Q: The target is PTS glucose transporter subunit IIA from Eubacteriales.

Target sequence: MGLFDKFIKITKEIPTQEVLTAYAEGELISIKNVNDPTFAEEILGRGVAIKPSKGELYAPVDGTVAMLFDTLHAIALTTEMGQEILLHIGIDTVELKGKYFSANVKVGQKVKAGELMIRFENEIIQELGFDLVIPMIVTNKEKFSSFQLEDPHTVKIGEKVMVVSK

Starting minibinder: QDDDDDDDDDLTEEERALREEEKRFTREVIRNIRKILEAFNDVSDDDDDDDDDDEEEKKARRRFYLKKLIQYIDELHRFRRRIRRLMQ

The predicted pose of the binder on its target:
């Protein structure tokens, strides 16, 4: 390996913008309409939320699984640009103690945008009375200069929902 | 007499106390969440070099803070739900 190849690897550019895509099929809504003050008041950071129509959670962006909660209702990703992304499946769903959830990924695993991460029994959980809204939060918002959020609408996997720029 | 203006006036002393306790608990949880988020961001922003042992310790500390953060979020959900059930 020559000095030229080593120099190129050292100077490889980190992205200055990352597109976050719909991590669930359903209704994109403003984070401020989530019935939970920790999300709605944006204390945790900038984000959006999706009311899912199917029980499948997909990666919104290329990254690495930083944390997967034991009850599988929450997952965190770290992106190449350094975003710290939290996805929380539903409100009070920790009460299910992992029942009706299954993980398709593990901590430390690299994921691609659109890759299935968690399955959950959407219909059963709703019949039990849980709100299944899924906030997506960039928890280290102060490291980025702009957040471009899409207006509420029906989304499919792969649709842009947020753009984050350094 | 039950105008829309009187809905809050119809709360019992016990219901008003529960409502105020919910507000206090919510503020306390939010303060703790802010502290955890600050600690989490400090670990992520650490100027540590490329030492592999330090990187694994940073990852473990980040997971610890993320787990605590989620635990507070979920504890707040549970507390608020319990209070609202008691007021019904």
């Amino acid at each position: 390996m020559g000095l030229f190849d080593k120099f190129i690897k050292i100077t490889k550019e980190i992205p200055t913008q990352e597109v976050l895509t719909a991590y669930a099929e359903g209704e994109l809504i403003s984070i401020k309409n989530v019935n939970d003050p920790t999300f709605a008041e944006e204390i945790l950071g900038r984000g959006v939320a999706i009311k899912p129509s199917k029980g499948e959670l997909y990666a919104p962006v290329d990254g690495t699984v930083a944390m997967l909660f034991d009850t599988l209702h929450a997952i965190a990703l770290t992106t190449e640009m350094g975003q710290e992304i939290l996805l929380h499946i539903g409100i009070d769903t920790v009460e299910l103690k992992g029942k009706y959830f299954s993980a398709n990924v593990k901590v430390g695993q690299k994921v691609k945008a659109g890759e299935l991460m968690i399955r959950f029994e959407n219909e059963i959980i709703q019949e039990l009375g849980f709100d299944l809204v899924i906030p997506m939060i960039v928890t280290n918002k102060e490291k980025f200069s702009s957040f471009q959020l899409e207006d509420p609408h029906t989304v499919k996997i792969g649709e842009k929902v947020m753009v984050v720029s350094k | 007499q039950d105008d829309d203006d009187d809905d809050d006036d119809d709360l019992t002393e016990e219901e008003r106390a529960l409502r105020e306790e919910e507000k206090r608990f919510t503020r306390e949880v939010i303060r703790n969440i802010r502290k955890i988020l600050e600690a989490f961001n400090d670990v992520s922003d650490d100027d540590d070099d490329d030492d592999d042992d330090d990187e694994e310790e940073k990852k473990a500390r980040r997971r610890f803070y993320l787990k605590k953060l989620i635990q507070y979020i979920d504890e707040l959900h549970r507390f608020r739900r319990r209070i609202r059930r008691l007021m019904q």

A: All structures and effects here come from computation, not experiment.

Q: What does L66->G + K67->A do to the binder?

A: Predicted affinity falls sharply, and the mutant cannot be placed reliably on the target. In the starting design, L66 and K67 on the second helix rest against the target's M67 and F69, respectively. Trimming both probably uncovers this hydrophobic patch, and glycine may also loosen the helix. The starting design remains the incumbent.

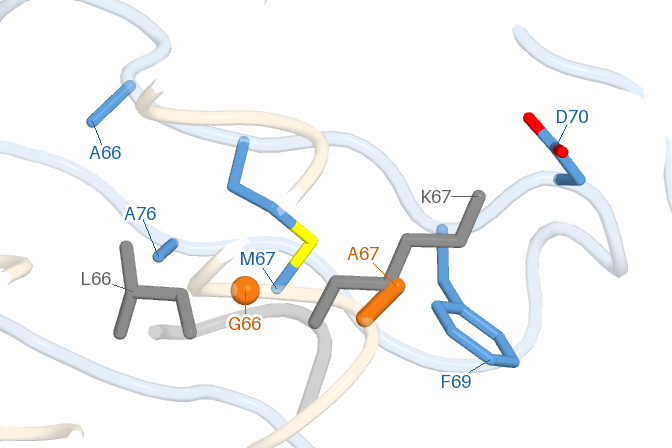
L66->G + K67->A near target M67 and F69, with old side chains gray, new ones orange and target residues blue. Here and below, any dashes link polar atoms that lie close in one sampled model; a bond that most other predictions lack is treated as absent in the text.

Q: And T26->W + R34->Y?

A: This pair is predicted to be severely damaging. On the incumbent's first helix, T26 touches target P37 and R34 lies against target I43. Rigid aromatic rings may be too bulky here, though with no dependable bound structure that remains a guess.

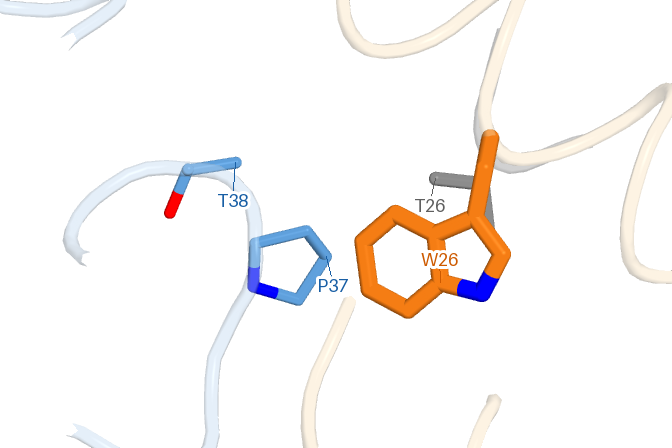
T26->W beside target P37 and T38, overlaid on the incumbent's pose.

Q: How does F40->Y + L66->E fare?

A: Predicted binding is far weaker, and the binding mode becomes uncertain. The binder's F40 sits against target E84, and tyrosine adds a hydroxyl that needs room. Glutamate puts a charge where L66 covered the target's nonpolar M67. That seems the harsher change, but the pair does not separate them.

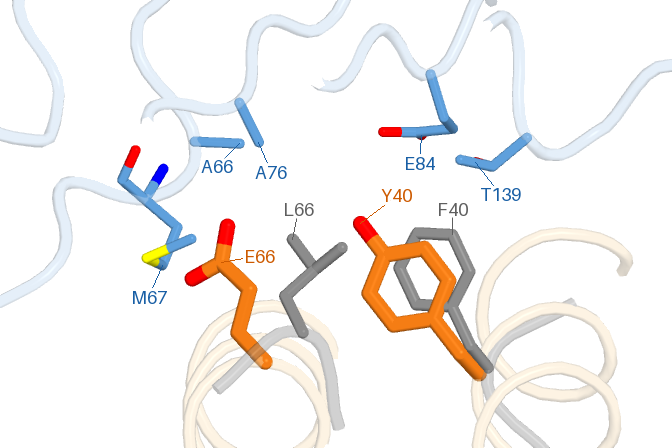
F40->Y + L66->E near target M67 and E84, overlaid on the incumbent's pose.

Q: What about L37->M + R80->Q?

A: Predicted affinity falls, and no convincing complex emerges. The binder's L37 meets target L44, while R80 lies along target P37. Methionine is hydrophobic but more flexible than leucine, and glutamine is shorter than arginine and uncharged, so either could loosen the fit.

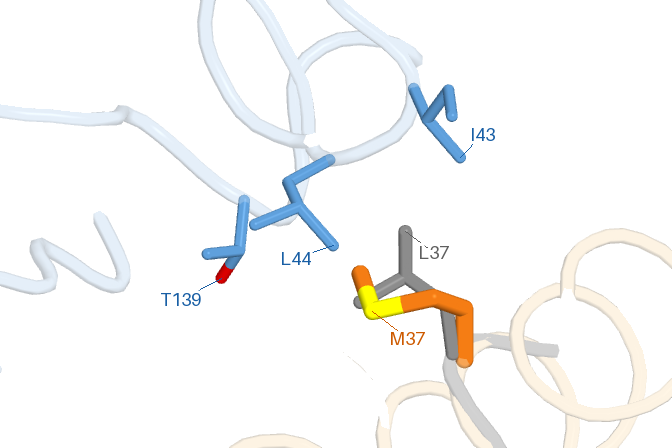
L37->M beside target I43, L44 and T139.

Q: What happens with I70->R + R81->K?

A: The mutant is predicted to be highly damaging, with no trustworthy placement. The binder's I70 nestles among target M67, F69, A74 and L86, a hydrophobic site that probably suits a long, charged side chain poorly. Lysine keeps the charge that R81 uses in its salt bridge to target D92, so it looks the milder substitution.

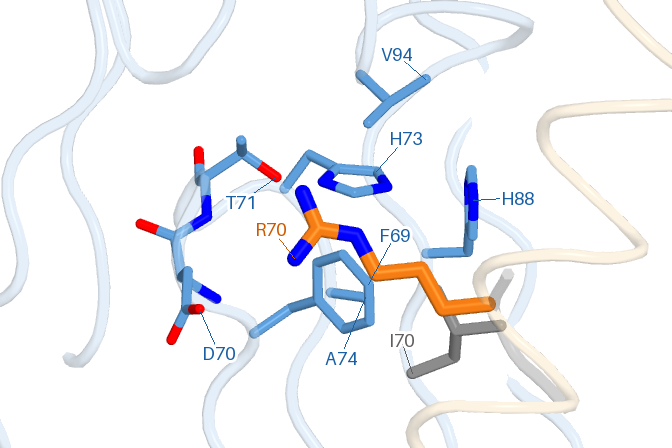
I70->R near target F69, A74 and H88, overlaid on the incumbent's pose.

Q: How about T26->I + I36->V?

A: Predicted affinity rises substantially, and this mutant becomes the incumbent. The binder's I26 touches target P37 as threonine did, but replaces a hydroxyl with hydrocarbon, plausibly a better match for the proline ring. Binder position 36 has no consistent target contact before or after, so any effect is likely indirect. Binder I73 also gains contact with target H88. Neither substitution can take sole credit.

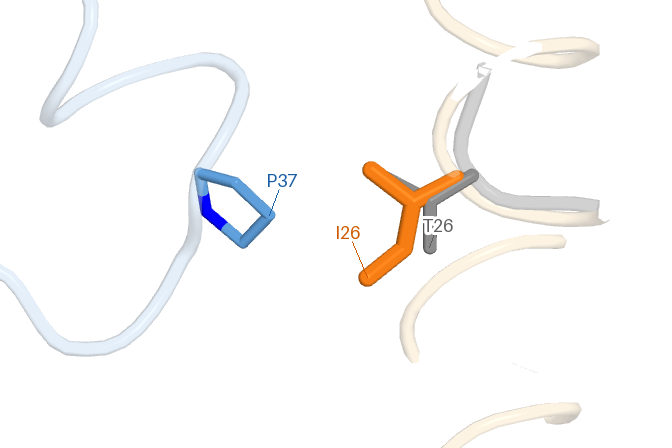
T26->I beside target P37.

Q: What comes of F40->T + D45->N?

A: Against the new incumbent, predicted binding is much weaker, and the pose is unresolved. Threonine removes the broad ring that binder F40 lays against target E84. Asparagine removes the charge behind the salt bridge from binder D45 to target K143. Both losses could contribute.

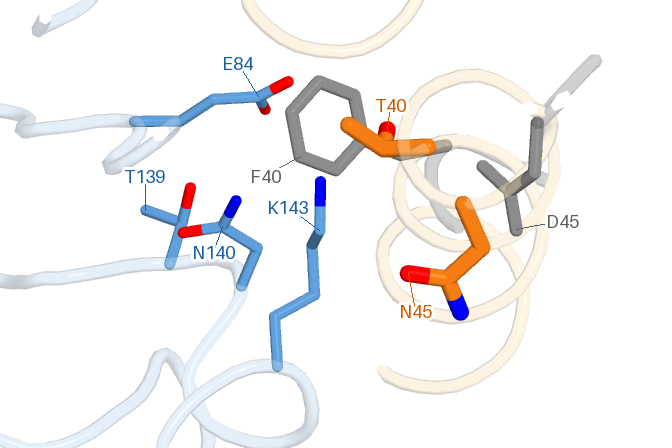
F40->T + D45->N near target E84 and K143.

Q: And R63->Q + R80->H?

A: A steep fall in affinity is predicted, without a credible bound arrangement. The binder's R63 reaches target M67 and V107, and R80 reaches target P37. Arginine's long stem can cover such nonpolar groups while its tip stays in water; the shorter replacements may do this less well.

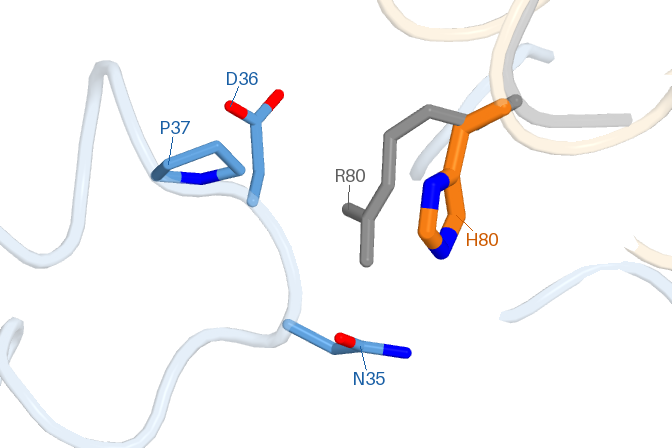
R80->H near target N35, D36 and P37, overlaid on the incumbent's pose.

Q: What is the effect of L37->A + H77->L?

A: It is predicted to be very damaging. The incumbent's H77 fits against target D36, I91 and D92, hydrogen bonding to D36 and the backbone of D92. Leucine's side chain cannot make those bonds. Binder L37 only grazes target I43, L44 and T139, but shrinking it might disturb the binder's own packing. Without a reliable pose, the cause stays open.

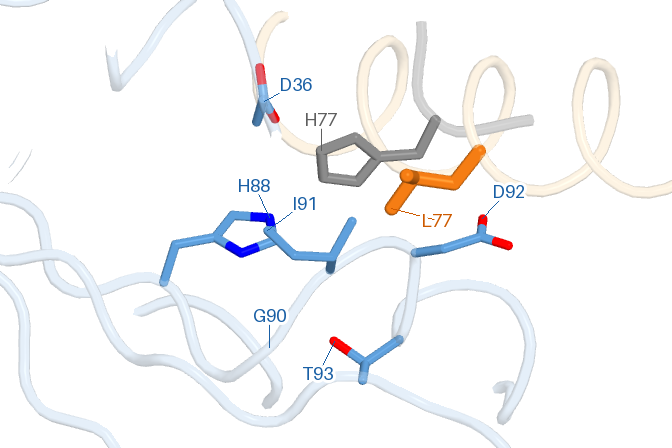
H77->L near target D36, I91 and D92, overlaid on the incumbent's pose.

Q: What does I26->A + H77->R give?

A: Predicted affinity drops heavily, and the docking is uncertain. Alanine offers target P37 much less surface than binder I26 does. Arginine might seem suited to target D36 and D92, but it may be too long for the space histidine occupies between them.

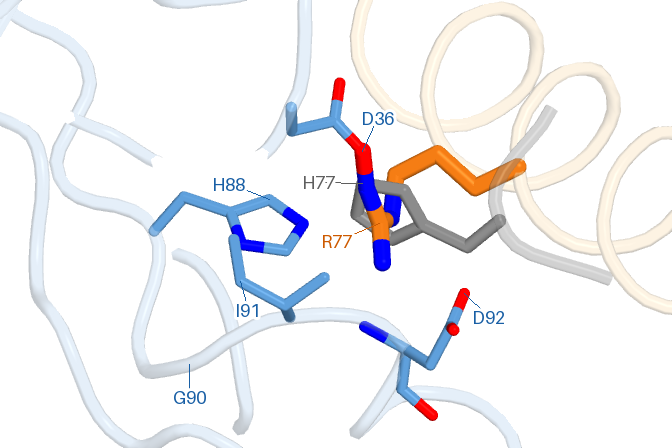
H77->R near target D36, I91 and D92.

Q: How does I70->V + H77->Q compare?

A: It is predicted to be advantageous, so both substitutions join the incumbent. Binder V70 retains contact with target F69, A74 and L86 but gives up H88. Binder Q77 preserves histidine's hydrogen bonds to target D36 and the D92 backbone, perhaps with more adaptable geometry. Elsewhere, binder R80 gains a hydrogen bond to target N35, while I73 loses target H88 and R81 loses its salt bridge to target E95. These trades do not clearly explain the gain.

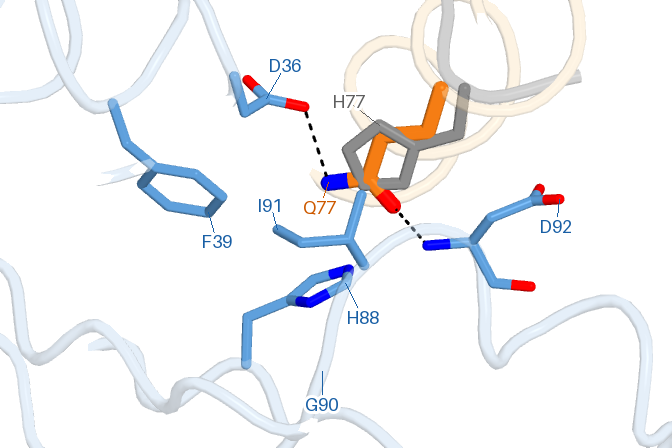
H77->Q near target D36, I91 and D92.

Q: What about Q77->L + R78->L?

A: The pair is predicted to be tolerated, with about the same affinity, so the incumbent stays. Binder L77 loses the hydrogen bonds but lies against target D36, T38, F39 and I91. Binder L78 loses the salt bridge to target E95, yet still touches it and keeps a backbone hydrogen bond to target D92. Binder R80 gains a salt bridge to target D36, while I26, I33 and L69 lose contacts. The new interactions may offset the lost ones.

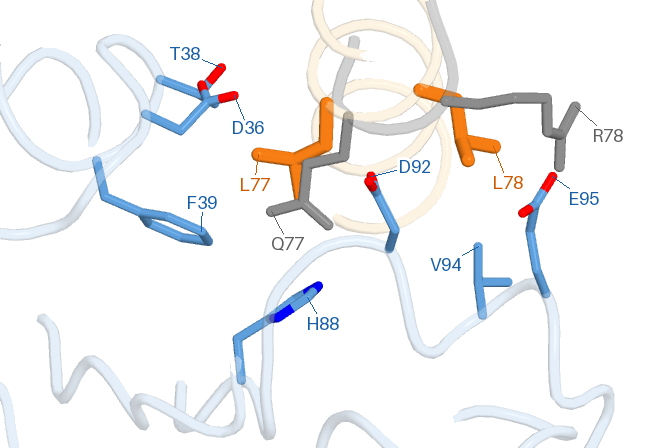
Q77->L + R78->L near target D36, F39, D92 and E95.

Q: And R63->Q + Q77->L?

A: Predicted binding is weaker. Binder Q63 still reaches target M67 and V107, so its contacts reveal no obvious penalty. Binder L77 again exchanges hydrogen bonds for contact with target F39. Meanwhile, binder L76 shifts from target P37 to T38, and I26 and I33 lose P37 and T38, respectively, suggesting a looser hold on that short target helix.

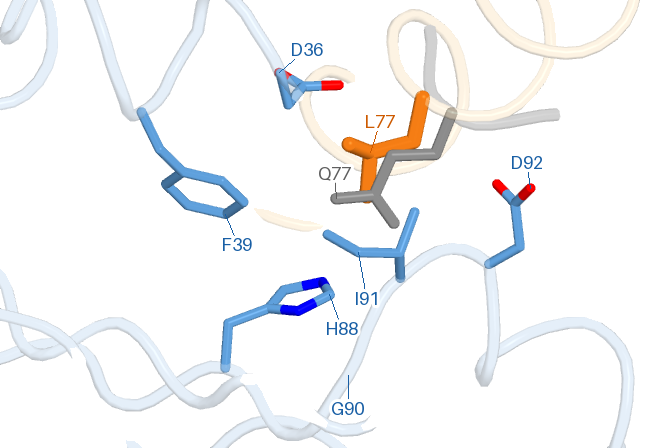
Q77->L near target D36, F39 and I91.

Q: What does E38->A + D45->N do?

A: Predicted affinity is essentially unchanged, and neither substitution is kept. Binder position 38 makes no persistent target contact with either side chain. In this incumbent, D45 no longer engages the target consistently, and N45 merely brushes target K143. That charge therefore seems dispensable, which hints that F40->T drove the earlier fall, although the background differs.

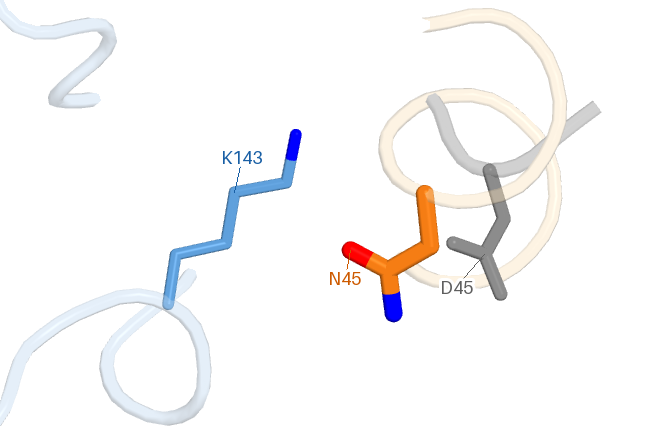
D45->N beside target K143.

Q: How does I33->L + Q77->L turn out?

A: This mutant is predicted to be damaging. Binder I33 spans target T38 and L44, whereas the differently branched leucine keeps only L44. Binder L77 reaches target T38 and F39 but lacks the hydrogen bonds. Binder L66 and L76 pick up target A66 and T38, yet I26 and L76 leave target P37, and L69 leaves target L44. The rearranged packing apparently fails to compensate.

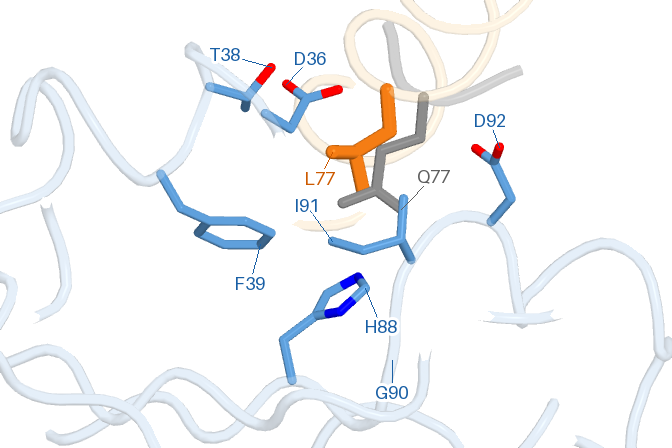
Q77->L near target D36, T38, F39 and I91.

Q: And L76->F + R80->V?

A: Predicted affinity falls a long way. Binder F76 extends leucine's contact with target P37 to D36 and T38. Binder V80, however, loses arginine's hydrogen bonds to target N35 and its backbone, along with the P37 contact. Binder I26 also leaves P37, perhaps crowded out by the ring. Losing arginine is a plausible cause, but the substitutions are not separated.

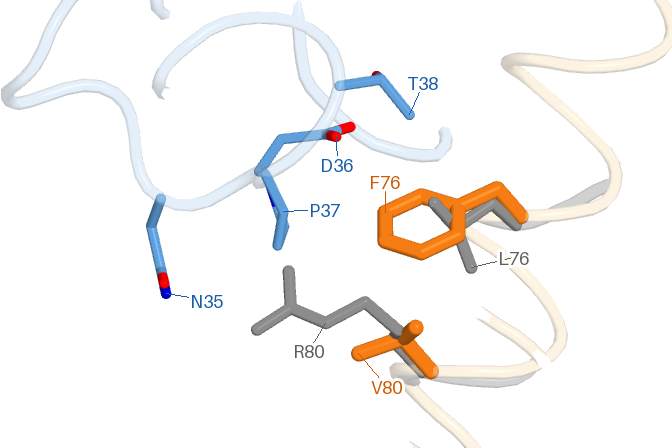
L76->F + R80->V near target N35, D36, P37 and T38.

Q: Which design is best overall?

A: The one carrying T26->I + I36->V + I70->V + H77->Q. Its predicted binding is far stronger than the starting design's, and its interface is confidently modelled.

Final sequence: QDDDDDDDDDLTEEERALREEEKRFIREVIRNIRKVLEAFNDVSDDDDDDDDDDEEEKKARRRFYLKKLVQYIDELQRFRRRIRRLMQ

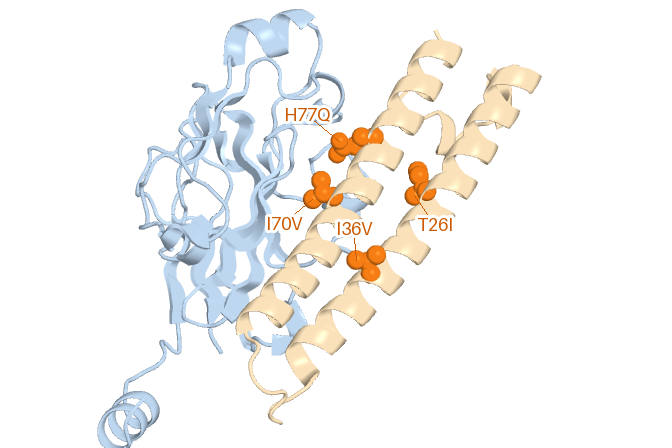
The final complex, with the target pale blue, the binder pale orange and side chains differing from the start as orange spheres.

Q: What does this target want from a binder?

A: The predictions favor a hydrophobic surface bordered by polar contacts, though paired substitutions leave individual preferences tentative. On the binder's first helix, aliphatic I26, I30 and I33 cover target P37, I43, T38 and L44, and aromatic F40 rests against target E84. On the second, L66, V70 and the stems of R63 and K67 cover the patch around target M67, F69, A74 and L86, while L69, I73 and L76 meet target L44, F39 and P37.

Among polar positions, binder D74 hydrogen bonds to target H73 and H88, an arrangement no mutant tests. Glutamine is favored at binder position 77, linking target D36 and the D92 backbone, although leucine is tolerated alongside R78->L. Binder R80 bonds to target N35, and every mutant replacing it has weaker predicted binding. Binder R78 and R81 pair with target E95 and D92, though the R78 salt bridge appears replaceable, as do the charges at binder positions 38 and 45.

The predictions argue against charge at binder positions 66 and 70, glycine at 66, shrinking F40 or R80, and large aromatic rings at 26, 34 or 76. They favor modest changes in shape that keep the target's nonpolar patches covered and its nearby polar groups paired.